# Designing a minibinder against a *Tuwongella immobilis* protein

The target is the carboxypeptidase regulatory-like domain-containing protein from *Tuwongella immobilis*.

Target sequence: MTRLTAVMLVLVGTLVGCEGKPEMRSEPKPIQGKVSLASGKAPKGVTLSLQPMDNGVPVGMKVGADGSFSGQAIPGKYMFFFTVPEDAKGADRSAAMEGIKLIPEAYRSPKEANVVDVKSGSDIAIEVK

Starting binder sequence: MEEERYRLRYLRLEFLREVERYLRYAKEGNGGGLDKESIREMLKWYAEKLIKENGLPEEEEKAFRRFVEEFLKLI

Every structure and binding effect described here is a computational prediction, not a measurement.

## E41→D

What happens when an acidic side chain in the binder's second helix loses one carbon? E41→D is predicted to be severely damaging. E41 lies against target F81, whereas D41 meets target P110. The binder shifts, losing contacts with target T83 and P85 and the backbone hydrogen bond from its G33 to target G60. The charge is unchanged, so glutamate's reach probably matters.

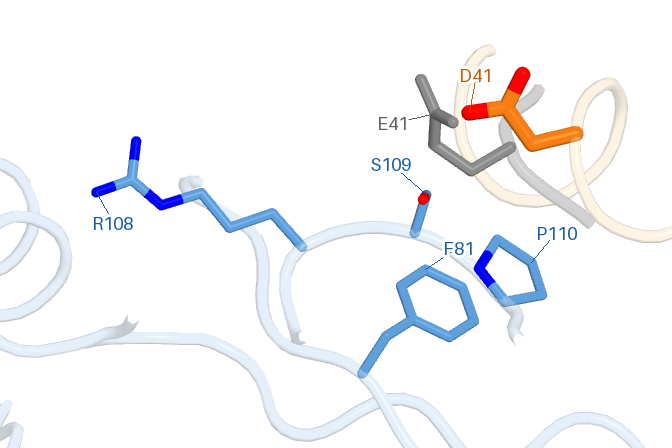
E41→D, with the old side chain in gray, the new one in orange, and target F81, R108, S109 and P110 in blue. Only one of the repeated predictions is pictured each time, with dashes for its possible hydrogen bonds; the text follows the consensus of the predictions, so the two can differ.

## R17→L

Does trading a charge for a hydrophobic group in helix 1 matter? R17→L is computed to be neutral. The arginine has no stable partner on the target and the leucine only grazes target V12, so the starting design remains the running best.

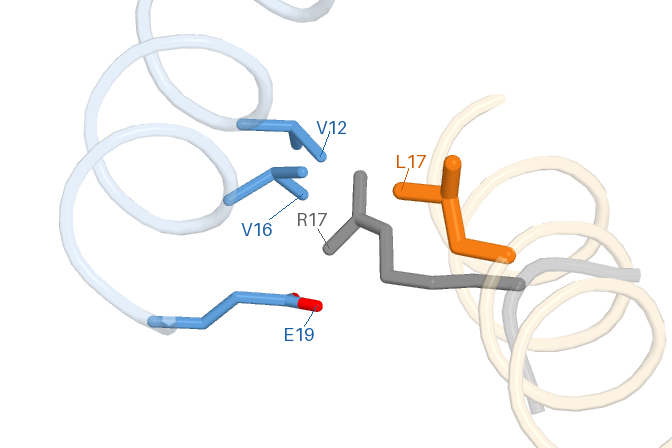
R17→L beside target V12, V16 and E19.

## S38→A

What follows from removing a hydroxyl in helix 2? With S38→A, the candidate is more likely to bind, by the model, and becomes the running best. Serine hydrogen-bonds to target S49 and T83 and rests against F81; alanine keeps only the F81 contact. Burying a hydroxyl means stripping away its water, and these hydrogen bonds may not repay that cost. Alanine also suits a helix better.

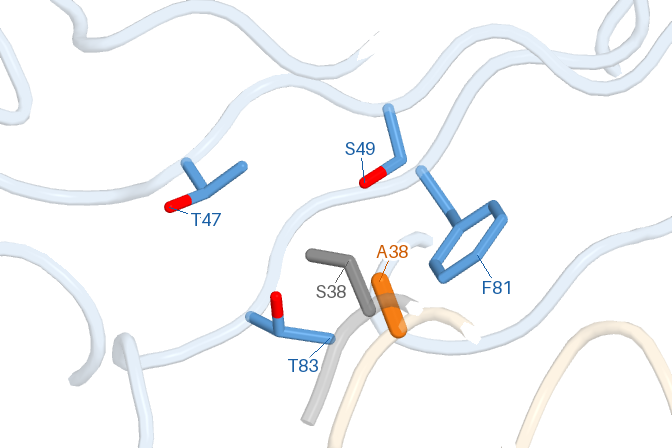
S38→A among target T47, S49, F81 and T83.

## N30→L

How does leucine fare in the loop after helix 1? N30→L is predicted to be tolerated, without gain, and is not kept. Asparagine has no lasting contact, while leucine brushes target R25, P28 and V57. Hydrogen bonds form from binder G32 to target G60 and from binder D35 to target T83, but that from binder M42 to target Q51 disappears, perhaps offsetting them.

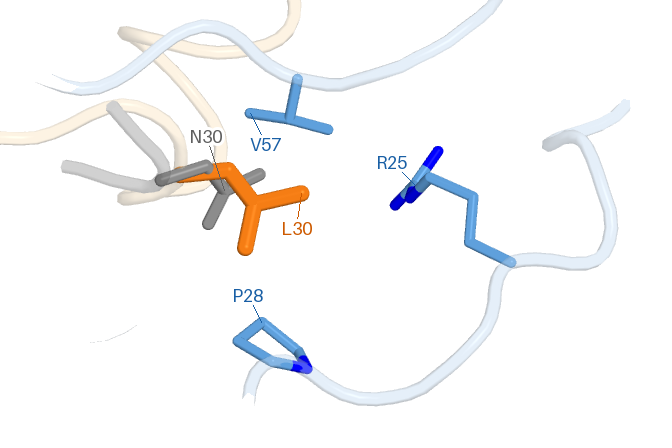
N30→L near target R25, P28 and V57, with the old binder overlaid on the new pose.

## R21→M

Can methionine stand in for an arginine in helix 1? R21→M is computed to be unfavorable. Arginine donates a hydrogen bond to the backbone of target G56, which methionine's side chain cannot do. A faint touch on target P58 and a new contact between binder L34 and target G60 apparently fail to compensate.

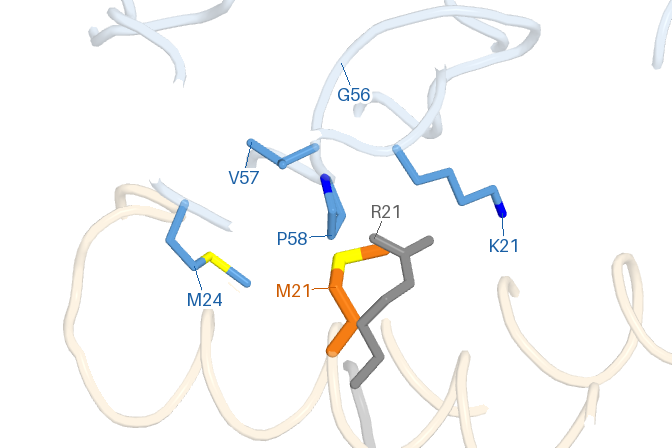
R21→M with target K21, M24, G56, V57 and P58.

## R5→E/N30→L/G33→D

What if the loop leucine returns with mutations in helix 1 and the same loop? R5→E/N30→L/G33→D is predicted to be advantageous, and all three join S38→A in the running best.

Binder position 5 has no steady contact before or after. L30 now settles against target V57, and D33 makes a backbone hydrogen bond with target G60, where the preceding design's glycine only skims T47 and G60. Elsewhere, binder V19 and L23 reach target M8, and binder R24 forms a salt bridge with target E23. N30→L alone was neutral and the others are not tested separately, so no single mutation earns the credit.

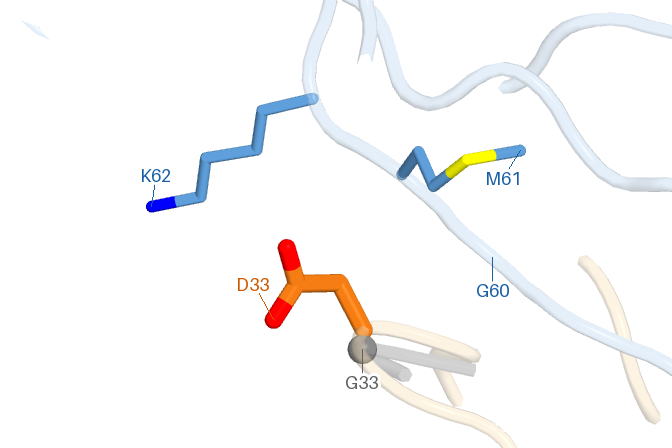
G33→D beside target G60, M61 and K62, with the old binder overlaid on the new pose.

## F71→V

What does shrinking an aromatic residue in helix 3 do? F71→V leaves the candidate about as likely to bind, by the model, and is not adopted. Valine loses phenylalanine's contact with target L11. Other contacts go too, including binder R24's salt bridge, while binder D35 gains a hydrogen bond to the backbone of target E86. The ring appears dispensable.

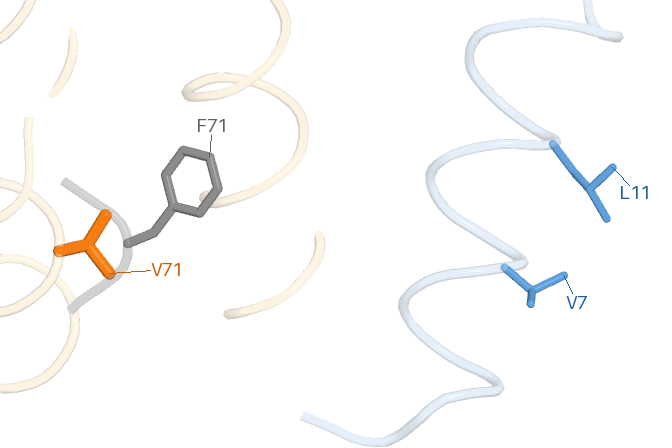
F71→V opposite target V7 and L11.

## E20→Q

And if an acid in helix 1 becomes an amide? The computed effect of E20→Q is negligible, so E20 stays. Glutamate only just reaches target E19, and glutamine holds no contact. Binder V19 also leaves target M8, with no evident net cost.

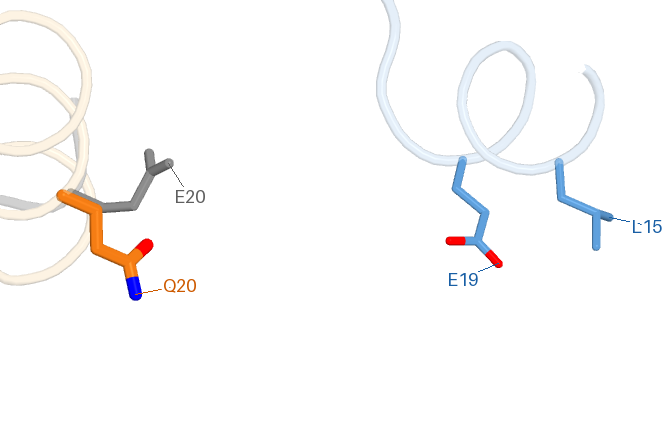
E20→Q near target L15 and E19.

## L34→G/R40→N/L74→D

How does the binder respond to changes in the loop, helix 2 and helix 3 together? L34→G/R40→N/L74→D is computed to be strongly unfavorable. L34 covers target P58, V59 and G60, whereas G34 makes a backbone hydrogen bond with target E86. N40 loses arginine's salt bridge to E86, and D74 loses leucine's contact with target V7. The binder moves, and its G31 and D33 no longer bond to target G60. Dislodging the loop is a plausible cause, but any of the three mutations could contribute.

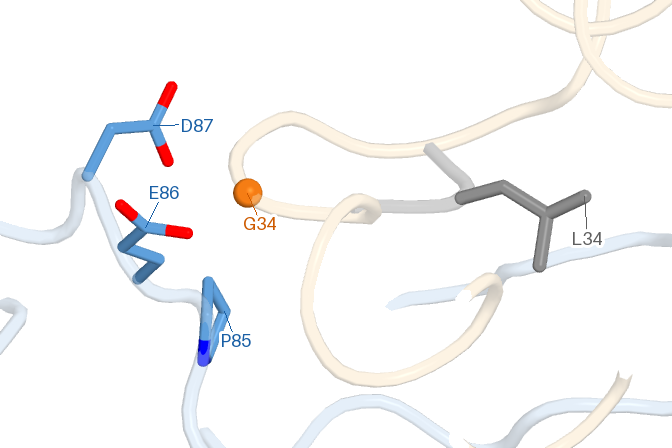
L34→G near target P85, E86 and D87, with the old binder overlaid on the new pose.

## R21→F/R24→L/L74→F

What comes of placing large hydrophobic residues on helices 1 and 3? R21→F/R24→L/L74→F makes the candidate far less likely to bind, by the model. In an altered pose, F21 meets target M24 in place of N55 and G56, L24 gives up the salt bridge to target E23, and F74 exchanges target V7 for glancing contact with L4 and T5. Losing the G56 hydrogen bond echoes R21→M, though its share of the damage is unknown.

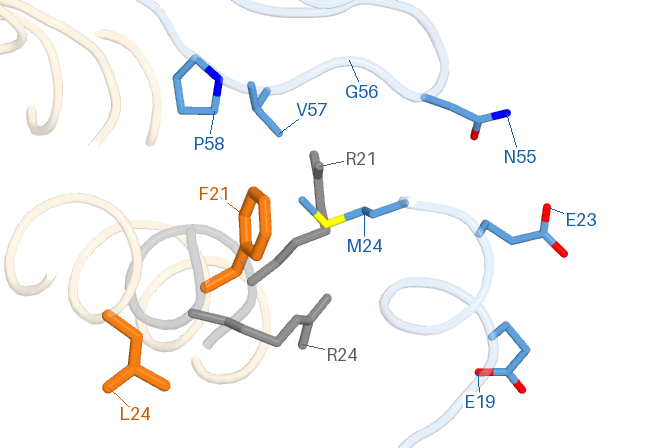
R21→F and R24→L with target E23, M24, N55 and G56.

## L23→F

Does a ring in place of a helix 1 leucine make a difference? L23→F is predicted to be tolerated, leaving the running best unchanged. Leucine contacts target M8 and V12, and phenylalanine L4 and M8, while binder V19 loses M8. One hydrophobic fit against this target helix seems about as good as the other.

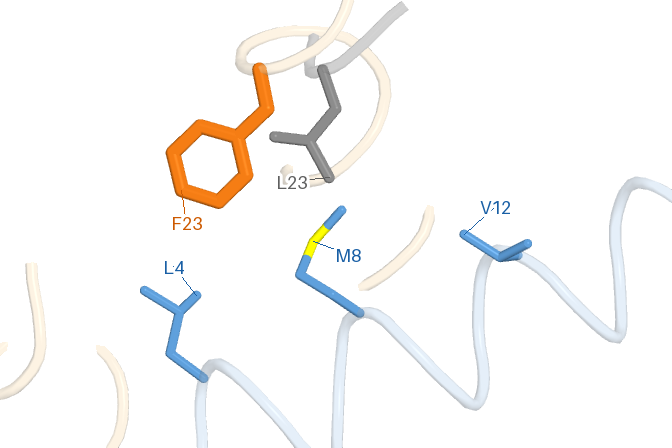
L23→F against target L4, M8 and V12.

## Y22→R

What about replacing the neighboring tyrosine with arginine? Heavy damage is predicted for Y22→R. Both residues contact target P58, but the binder repositions, its R21 losing the bond to target G56 and its V19 and L23 leaving target M8. Aromatic rings stack well on proline, so tyrosine may hold helix 1 in a way that flexible arginine cannot.

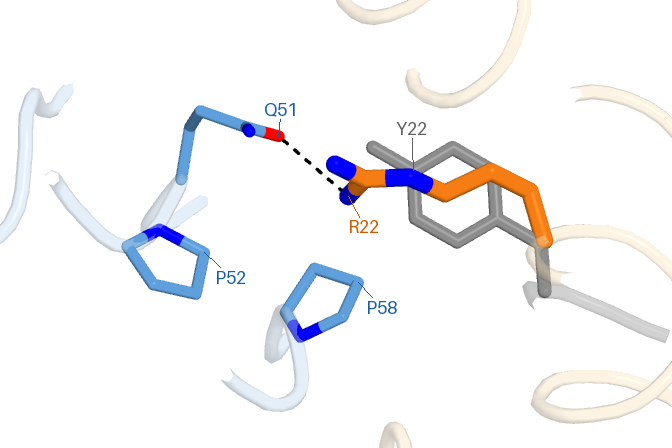
Y22→R beside target Q51, P52 and P58.

## R24→K

Are two positive side chains interchangeable in helix 1? R24→K is computed to make little difference and is not retained. Arginine's salt bridge with target E23 dwindles to a marginal contact with lysine, suggesting that the bridge contributes little.

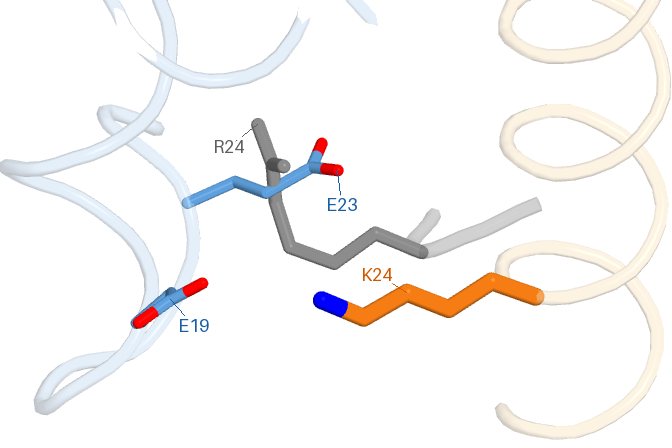
R24→K near target E19 and E23.

## L34→Y/E37→D/E41→R

What happens when the loop gains a ring and two acids in helix 2 change? L34→Y/E37→D/E41→R is computed to be highly unfavorable. In the running best, L34 lies along target P58 to G60, E37 against target T83, and E41 against target F81 and P110. The candidate cannot be placed reliably on the target, so there are no new contacts to explain the result.

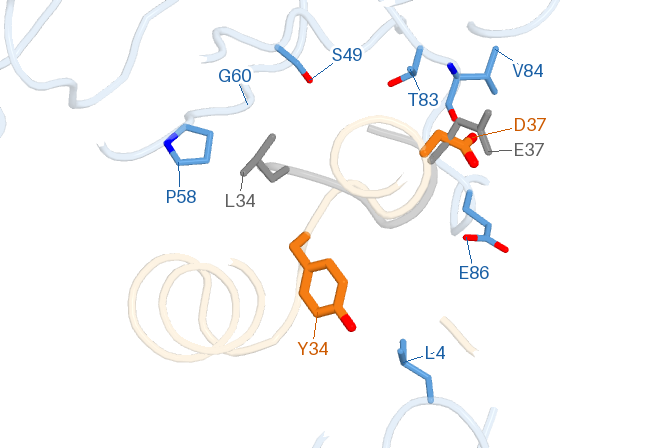
L34→Y and E37→D, overlaid on the earlier design's pose, near target P58, G60, T83 and E86.

## L23→V/E28→K/D33→L

How do a smaller side chain and a reversed charge in helix 1 combine with another loop leucine? By the model, L23→V/E28→K/D33→L is less likely to bind. V23 loses leucine's contacts with target M8 and V12, and binder V19, F71 and I75 also lose contacts with that helix. K28 cannot keep glutamate's salt bridge to target R25. L33 preserves the backbone bond to target G60, which points tentatively toward the other two mutations.

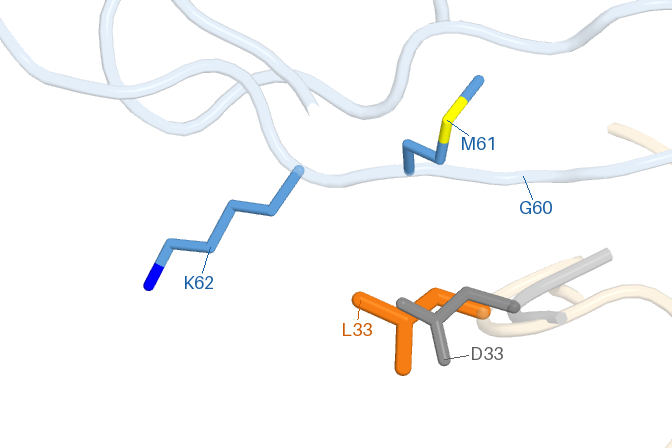
D33→L beside target G60, M61 and K62.

## L23→M/L34→V/A38→K

What if leucines in helix 1 and the loop are reshaped while helix 2 gains a lysine? L23→M/L34→V/A38→K is predicted to be very damaging. The original residues contact target M8 and V12, P58 to G60, and F81, respectively. A long, charged lysine may fit poorly where alanine outdid serine, but with no trustworthy pose and three simultaneous mutations, that remains conjecture.

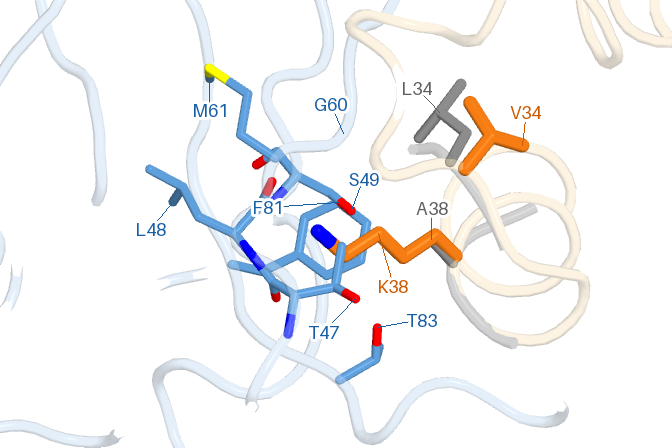
L34→V and A38→K, overlaid on the earlier design's pose, near target S49, G60, F81 and T83.

## R5→E/N30→L/G33→D/S38→A

The overall best design carries these four mutations. By the model, it is far more likely to bind than the start, and its interface is predicted with confidence.

Final binder sequence: MEEEEYRLRYLRLEFLREVERYLRYAKEGLGGDLDKEAIREMLKWYAEKLIKENGLPEEEEKAFRRFVEEFLKLI

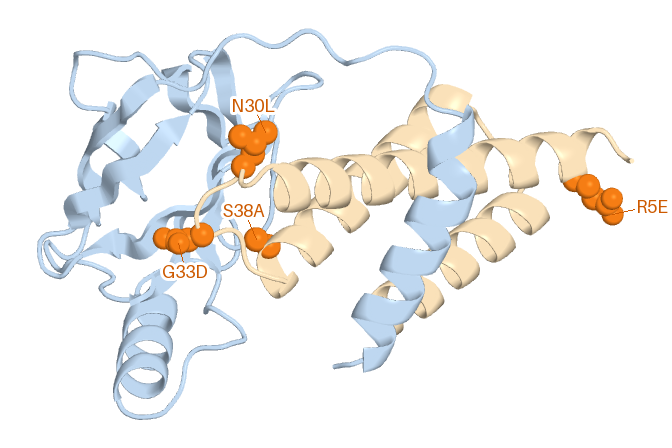
The final complex, with the target in pale blue, the binder in pale orange and the side chains that differ from the start as orange spheres.

What, then, does this target want? Around target G56 to G60, the predictions favor a hydrogen-bonding arginine at binder position 21, an aromatic ring at 22, and a loop whose backbone pairs with G60. Leucine at 34 also looks important, although it is only ever changed alongside other residues. Against target F81, they favor a small, nonpolar alanine at binder position 38 and glutamate's length at 41. Binder Y25, M42 and W45 also line the interface, but are untested.

Toward the target helix bearing M8, binder position 23 accepts a large hydrophobic residue, either leucine or phenylalanine. The single mutations at binder positions 17, 20, 24 and 71 matter little. The predictions argue against shortening binder E41, replacing Y22's ring with a charge, or trading R21's hydrogen bond for hydrophobic bulk, and they suggest caution with any combination that removes L34.